# Side-chain changes in a minibinder against a flavin reductase family protein

The target is a flavin reductase family protein from Aeromicrobium.

Target sequence: MDDVTPASAPPPGAAWLRQAFRLYPSGVAIVTALTPAGPVGLTVSSLASVSAEPPVVSFSVSTATRSAGAILAAGDVAVHVLPVGRAALADAFARSGEPRFTPEQGWVVAADAPPHLPDAVVSLAGTVRQTVPVAGSTLVLVDVVATTIGPPAEPLLHLDRAYRVVGSALDREDLSR

Starting minibinder sequence: MRERLIRKLIKKVEYAIRDADPRDKRKILFRIRYLRAEIKYAKKRGDTEKVRRLEEELIRFARRVIRIYERKRRR

Predicted complex (target, then binder):
């Protein structure tokens, strides 16, 4: 005789938070660094301004990847805000096993600085100020020491598991609602 | 001529900050390396106006660092 028990447990872990954040739009950036073994980088969607004076930004990385560990160990980083035309580049640096830092991607690799992305909307160069480990992720604070503004371009967005373009600006009348 | 000035200023920066707080030293040196990389790239592309602006920024920054850290050492 089988006894049927109702299943009503909430999802374990962060499943409900991931679902909630499908509704929260983000920018898309690639964090790069230079290690003795060469350039490393990974895509982040968590870039945020923390302070203007002193200039500090933050992002989170999953520490399960070798790229994340290498970036934190390098300590000097560049953060490249991606333009709309670079969704494929964002995807390549978000997935394991994809080629990175190929000539076709347009990276400029220097001997003593993180890779440069000439068509980034803006690049932020900085040194890791602090890391805050939280389970399998790490919140990274970066002291920004320089910025580079790229050619005019609209930024790449991410929302609901898809890369998106910037839509029309709202009128001032819309802001009063 | 400008490259020669920049190299001299960078050596003076390195000496001026030799006893600085390690974190300040790291930030200063990284900003210099970053600017030099940007200048090298702009030169390769033939963007002479960007080269001029970046070289002026680097010179200005280097002179400011030297001034600040030499003053700090003397009190």
């Amino acid at each position: 005789m089988d006894d049927v028990t109702p299943a009503s447990a909430p999802p374990p872990g962060a499943a409900w938070l991931r679902q909630a954040f499908r509704l929260y739009p983000s920018g898309v950036a690639i964090v790069t660094a230079l290690t003795p073994a060469g350039p490393v980088g990974l895509t982040v969607s968590s870039l945020a301004s923390v302070s203007a004076e002193p200039p500090v930004v933050s992002f989170s990385v999953s520490t399960a990847t070798r790229s994340a560990g290498a970036i934190l160990a390098a300590g000097d980083v560049a953060v490249h805000v991606l333009p709309v035309g670079r969704a494929a580049l964002a995807d390549a640096f978000a997935r394991s096993g994809e080629p990175r830092f190929t000539p076709e991607q347009g990276w400029v690799v220097a001997a003593d600085a993180p890779p440069h992305l000439p068509d980034a909307v803006v690049s932020l160069a900085g040194t890791v100020r602090q890391t805050v480990p939280v389970a399998g992720s790490t919140l990274v604070l970066v002291d920004v020491v320089a910025t580079t503004i790229g050619p005019p371009a609209e930024p790449l967005l991410h929302l609901d598991r898809a890369y998106r373009v910037v839509g029309s600006a709202l009128d001032r009348e819309d802001l009063s609602r | 001529m400008r490259e020669r000035l920049i190299r001299k200023l960078i050596k003076k920066v390195e000496y001026a900050i030799r006893d600085a707080d390690p974190r300040d030293k790291r930030k200063i040196l990284f900003r210099i390396r970053y600017l030099r990389a940007e200048i090298k790239y702009a030169k390769k592309r033939g963007d002479t106006e960007k080269v001029r602006r970046l070289e002026e920024e680097l010179i200005r920054f280097a002179r400011r660092v030297i001034r600040i850290y030499e003053r700090k050492r003397r009190r």

All structures and outcomes described here are computed predictions, and none has been checked by experiment.

## Round 1

Three changes are made in the binder's second helix: Phe30 to His, Arg31 to Lys and Glu38 to Leu. Phe30 lies against target Asp76, Pro114, Ala125, Gly126 and Val145. Arg31 also touches Val145, and Glu38 hydrogen-bonds to target His116.

The combination is predicted to diminish binding greatly, so the starting sequence remains the working design. His30 trades Val145 for hydrogen bonds to target Gly126 and Thr127, Lys31 bonds to the Val145 backbone, and Leu38 meets target His116 and Thr148. Partly burying a polar histidine may be costly, but this round cannot separate the changes.

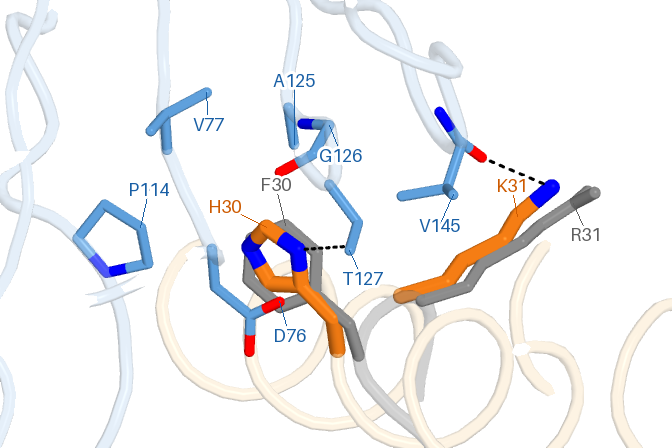
Phe30 to His and Arg31 to Lys near target Asp76, Gly126, Thr127 and Val145, with old side chains gray, new ones orange and target residues blue. Here and below, any dashes link polar atoms that lie close in one sampled model; some don't hold up in repeat predictions, and the text doesn't count them.

## Round 2

Binder Ala37 changes to Gln in the second helix, and Lys50 to Phe in the third. Ala37 only grazes target Ala110 and Ala113, as Lys50 does target Thr148.

Predicted binding is sharply diminished, and both changes are discarded. Gln37 rests against Ala110, while Phe50 and binder Tyr34 contact Thr148. These added contacts do not explain the loss.

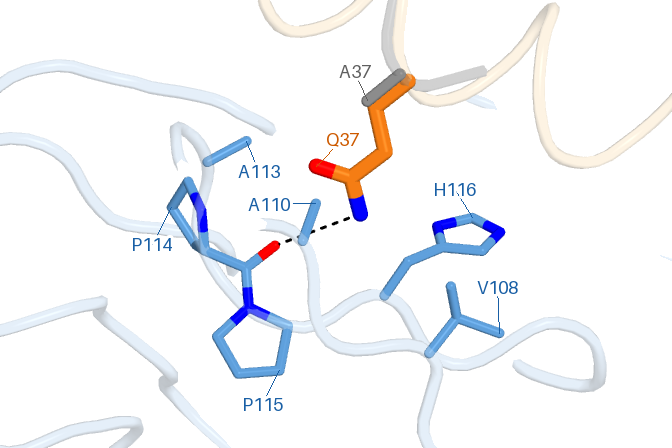
Ala37 to Gln beside target Val108, Ala110, Ala113 and His116.

## Round 3

This round changes Arg23 to Glu and Lys27 to Arg in the second helix. Both original residues form salt bridges with target Asp143. Arg23 also hydrogen-bonds to the target backbone at Thr127 and Val128, and Lys27 touches target Val145.

The pair is predicted to diminish binding severely and is dropped. The binder can no longer be placed reliably on the target. Since position 27 keeps its charge, the reversal at 23 is the likelier cause.

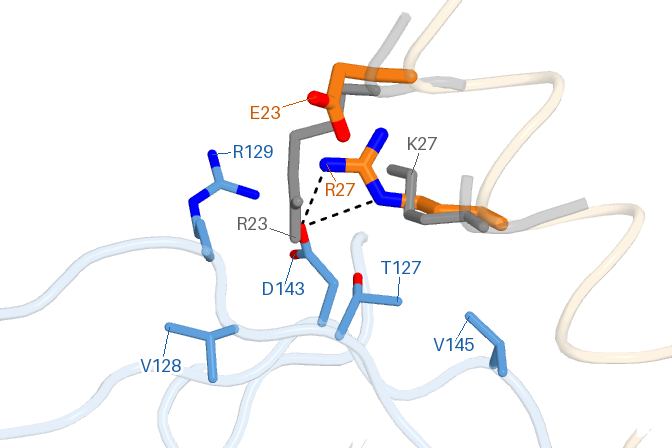
Arg23 to Glu and Lys27 to Arg near target Thr127, Arg129, Asp143 and Val145.

## Round 4

Arg23 to Glu is made alone, replacing the arginine that reaches target Thr127, Val128, Arg129 and Asp143.

This change suffices to diminish predicted binding greatly, and it is not kept. Glu23 loses the backbone hydrogen bonds and puts a carboxylate near Asp143, probably turning an attraction into a repulsion.

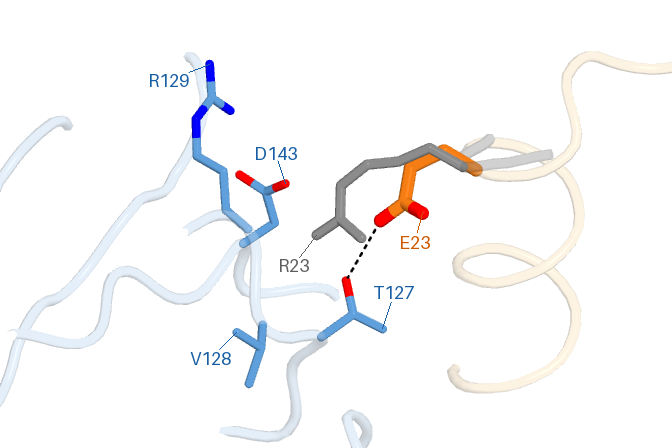
Arg23 to Glu with target Thr127, Val128, Arg129 and Asp143.

## Round 5

The second helix receives Arg23 to Tyr, Arg26 to Tyr and Tyr34 to Ile. The arginines pair with target Asp143 and Asp76, respectively. Tyr34 touches target Ala125 and Ala146 and hydrogen-bonds to target Thr148.

Together the changes are expected to diminish binding strongly, and the working design stands. No dependable bound arrangement emerges. Removing salt bridges is a plausible cause, although the loss of the ring at 34 may contribute.

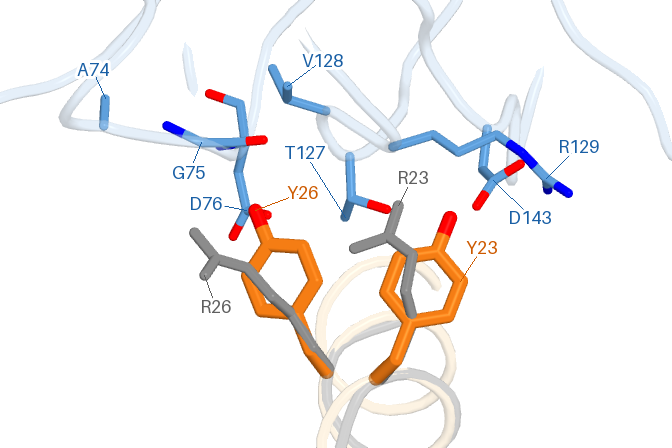
Arg23 to Tyr and Arg26 to Tyr, overlaid on the earlier design's pose, near target Asp76, Thr127 and Asp143.

## Round 6

Arg31 to Lys is now made by itself, at a position that leans on target Val145.

The change is predicted to boost binding and enters the working design. Lys31 keeps the contact and adds a hydrogen bond to the Val145 backbone, while binder Glu38 gains one to target Thr148. The shorter side chain may place its charged tip better for a backbone carbonyl. The loss in round 1 therefore probably involves the other changes made there.

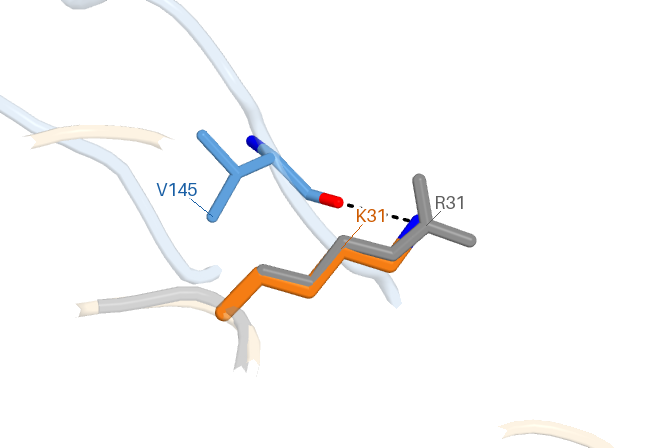
Arg31 to Lys beside target Val145.

## Round 7

The changes are Met1 to Ser at the binder's amino terminus, with Ala37 to Met and Arg45 to Gln in the second helix. Met1 and Arg45 have no lasting contact with the target, and Ala37 just reaches target Ala110 and Ala113.

Modelled binding is boosted, and all three are carried forward. Met37 spreads across target Val108, Ala110, Ala113 and His116. Binder Tyr34 leaves target Ala146, gaining contact with target Ala78 and a hydrogen bond to His116. A flexible, nonpolar methionine filling this largely nonpolar patch is the likeliest explanation, though it is not tested alone.

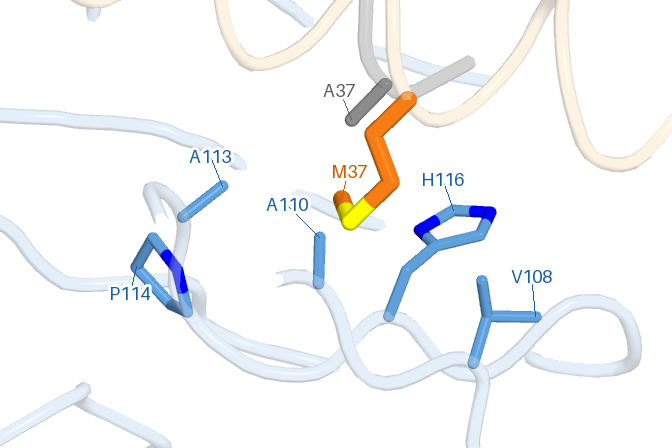
Ala37 to Met among target Val108, Ala110, Ala113 and His116.

## Round 8

Arg71 to Ala alters a third-helix residue that makes no persistent contact with the target.

Predicted binding is essentially unchanged, and the working design retains Arg71. The alanine does not engage the target either, which presumably explains the lack of effect.

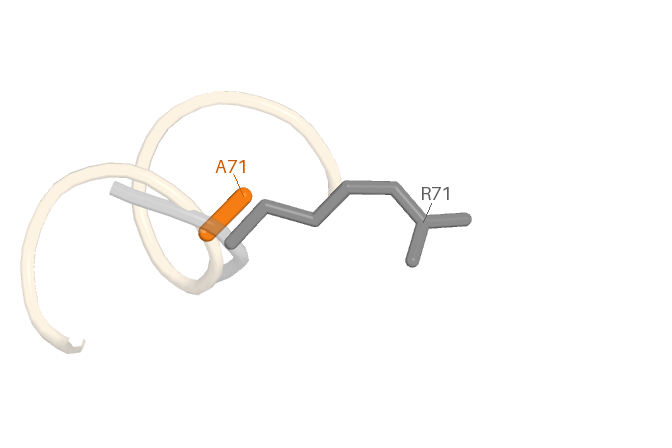
Arg71 to Ala, with no target residue near enough to be drawn.

## Round 9

Phe30 to Trp enlarges the binder ring that sits against target Asp76, Pro114, Ala125, Gly126 and Val145.

Tryptophan is predicted to diminish binding greatly and is rejected. It keeps those contacts, reaches target Ala113 and hydrogen-bonds to the target backbone at Val77 and Gly126. However, binder Tyr34 loses its contact with target Ala78 and its bond to target His116, and binder Arg23 loses its bond to target Thr127. The larger ring may gain contacts by displacing its neighbours.

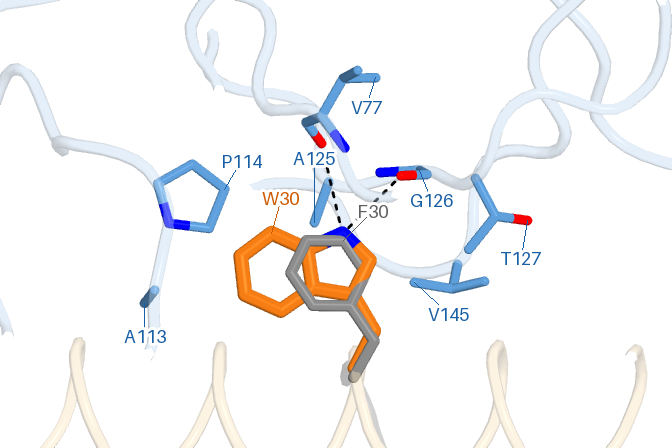
Phe30 to Trp near target Val77, Ala113, Pro114 and Gly126.

## Round 10

Met37 to Tyr replaces the binder side chain covering target Val108, Ala110, Ala113 and His116.

The change diminishes computed binding, so methionine stays. Tyr37 hydrogen-bonds to target Asp112 but gives up Val108 and His116, and binder Tyr34 parts from target Ala78 and His116. A rigid ring with a polar tip seems to follow this surface less well than a flexible chain.

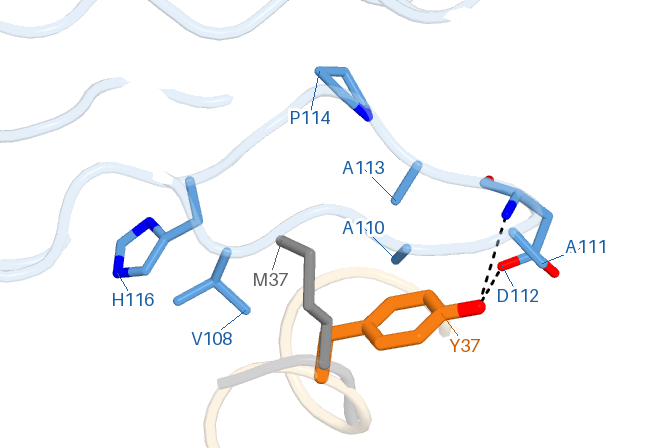
Met37 to Tyr near target Val108, Ala110, Asp112 and His116.

## Round 11

Lys31 to Arg is combined with Met37 to Asp. Lys31 bonds to the backbone of target Val145, and Met37 occupies the patch around target Ala110.

Binding is predicted to be much diminished, and neither change is adopted. Arg31 preserves the backbone bond, whereas Asp37 loses the nonpolar contacts and lies near the like charge of target Asp112. The aspartate is probably the main cause, although undoing round 6 may add to the cost.

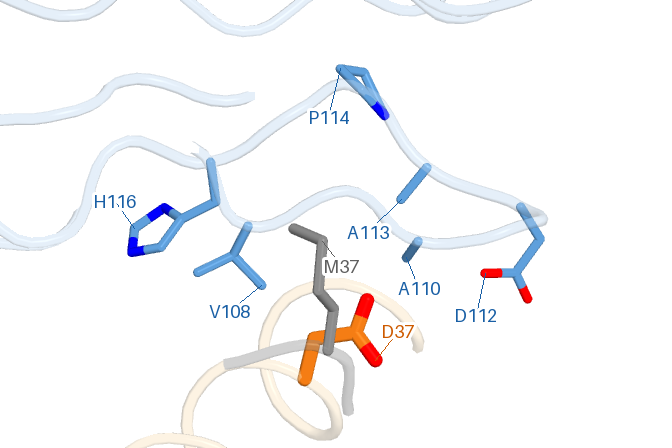
Met37 to Asp with target Val108, Ala110, Asp112 and Ala113.

## Round 12

This round makes Arg23 to Gln, Arg33 to Glu and Met37 to Thr. Arg23 pairs with target Asp143, and Met37 fills the nonpolar patch. Arg33, on the same helix, forms a salt bridge with target Asp76 and bonds to the backbone of target Asp112.

The set is predicted to diminish binding steeply and is set aside. Gln23 merely brushes target Val128, Thr37 scarcely reaches target Ala110 and Ala113, and Glu33 brings negative charge up to Asp112. Lost salt bridges, repulsion and poorer packing may all contribute.

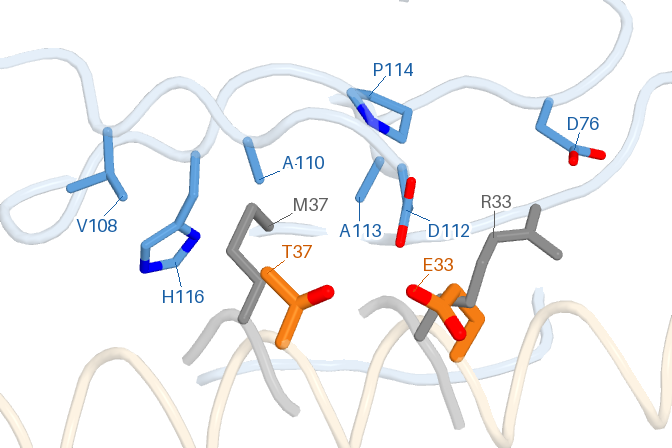
Arg33 to Glu and Met37 to Thr near target Asp76, Ala110, Asp112 and Ala113.

## Round 13

Arg26 to Phe, Arg33 to Asp and Met37 to Thr are introduced together. Both arginines pair with target Asp76, while Met37 reaches from target Val108 to His116.

Expected binding is greatly diminished, leaving the working design as it is. The variant's placement is too uncertain for contacts to be assigned. Depriving Asp76 of its positive partners is a likely factor, perhaps compounded by the short side chain at 37.

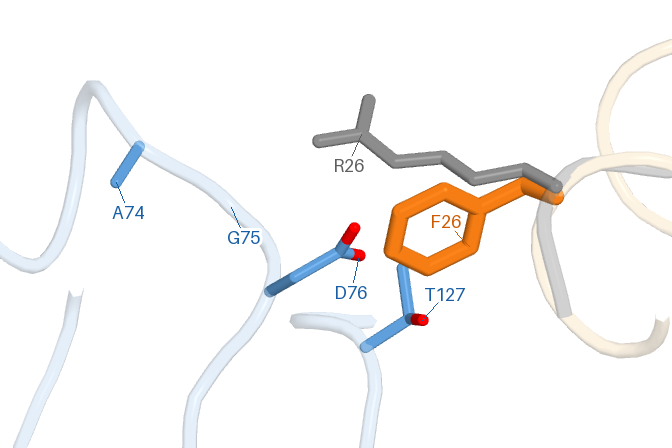
Arg26 to Phe, overlaid on the earlier design's pose, with target Ala74, Gly75, Asp76 and Thr127.

## Round 14

Phe30 to Ala is paired with Glu38 to Leu. Phe30 covers the surface around target Pro114, Ala125 and Val145. Glu38 touches target His116 and hydrogen-bonds to target Thr148.

The pair is predicted to boost binding and joins the working design. Ala30 makes only glancing contact, and Leu38 rests on His116. Binder Arg23 loses its backbone bonds and sits near the like charge of target Arg129, while binder Lys27 loses its salt bridge to target Asp143 and gains contact with target Thr127.

These contacts do not readily explain the gain. A small residue at 30 may let the helix settle, or leucine may be easier to bury than glutamate, but neither change is isolated.

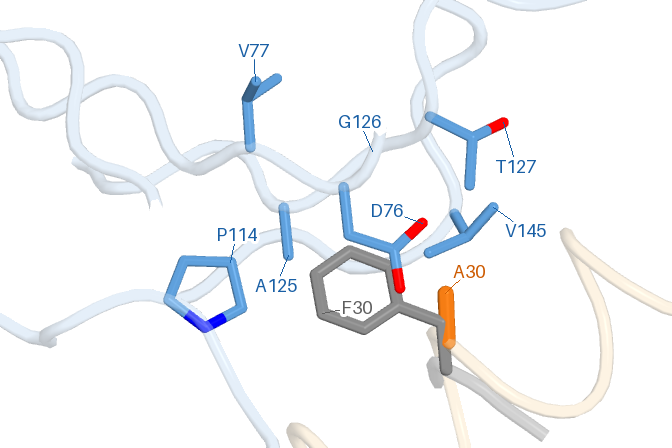
Phe30 to Ala near target Asp76, Pro114, Thr127 and Val145.

## Round 15

The changes are Lys27 to Tyr and Tyr34 to Leu. Lys27 lies along target Thr127, Asp143 and Val145. Tyr34 contacts target Ala78 and Ala125 and hydrogen-bonds to target His116.

Predicted binding is severely diminished, so both are discarded. No reliable complex is obtained. As in round 5, an aliphatic residue at 34 accompanies this result, suggesting that the tyrosine matters, but both rounds also remove positive charge.

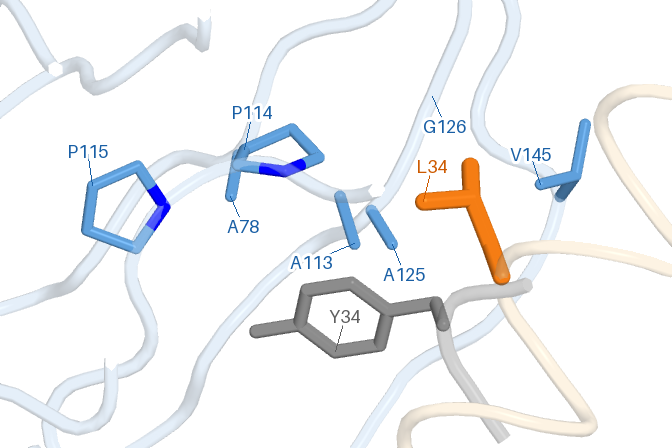
Tyr34 to Leu near target Ala78, Pro114, Ala125 and Val145.

## Round 16

Leu38 to Asp changes the binder residue resting on target His116.

Aspartate is predicted to diminish binding greatly, and leucine is retained. Asp38 hydrogen-bonds to target Thr148 but leaves His116, and binder Tyr34 no longer nestles against target Ala78 and His116. Earlier working designs carry glutamate here, so charge alone is an unlikely explanation. Aspartate may be too short and polar to cover the histidine.

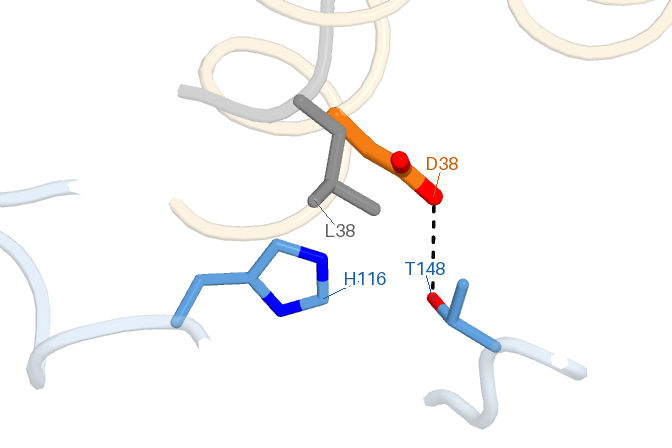
Leu38 to Asp beside target His116 and Thr148.

## Round 17

Lys27 to Asn, Met37 to Phe and Leu38 to Ile are combined. Lys27 touches target Thr127, Asp143 and Val145, Met37 covers the nonpolar patch, and Leu38 meets target His116.

The combination diminishes modelled binding and is not taken up. Asn27 hydrogen-bonds to Thr127 and Asp143, Phe37 keeps the patch and adds target Val109, and Ile38 still touches His116. Binder Tyr34, however, exchanges target Ala78 and His116 for target Ala146 and Thr148. That shift or the lost charge at 27 may outweigh the new contacts.

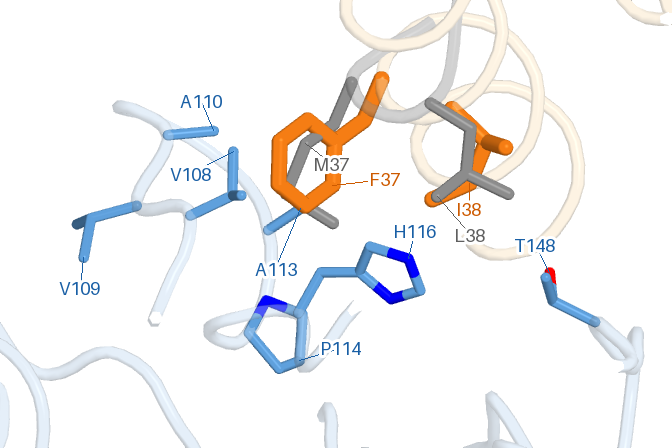
Met37 to Phe and Leu38 to Ile near target Val108, Val109, His116 and Thr148.

## The final design and what the predictions favor

The best design is the one formed in round 14, which is predicted to bind far better than the start. It carries Met1 to Ser, Phe30 to Ala, Arg31 to Lys, Ala37 to Met, Glu38 to Leu and Arg45 to Gln, and its interface is modelled with confidence.

Final sequence: SRERLIRKLIKKVEYAIRDADPRDKRKILAKIRYLRMLIKYAKKQGDTEKVRRLEEELIRFARRVIRIYERKRRR

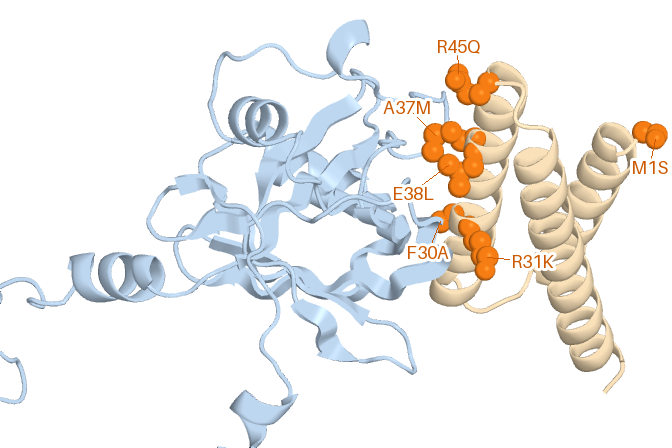
The final complex, with the target pale blue, the binder pale orange and side chains that differ from the start as orange spheres.

The predictions favor a binder whose second helix offers positive charge to the target's aspartates and nonpolar surface to the region around target His116. Binder Arg26 and Arg33 pair with target Asp76, Lys27 lies beside target Asp143, and Lys31 bonds to the backbone of target Val145. Arginine is strongly preferred to glutamate at 23, although its original bonds do not persist in the final model.

Further along the binder, the favored residues are Tyr34 against target Ala78 and His116, a flexible Met37 over target Val108, Ala110 and Ala113, and Leu38 on His116. Tyr41, never varied, contacts target Val108 and Pro118. Position 30 can be small, at least alongside Leu38.

The predictions disfavor acidic residues at binder positions 23, 33 and 37, aspartate at 38, tryptophan at 30 and aromatic rings at 37, though some of this evidence comes from combined changes. Extra contacts are a poor guide on their own: several variants add hydrogen bonds while drawing binder Tyr34 away from target Ala78, and each is predicted to bind less well.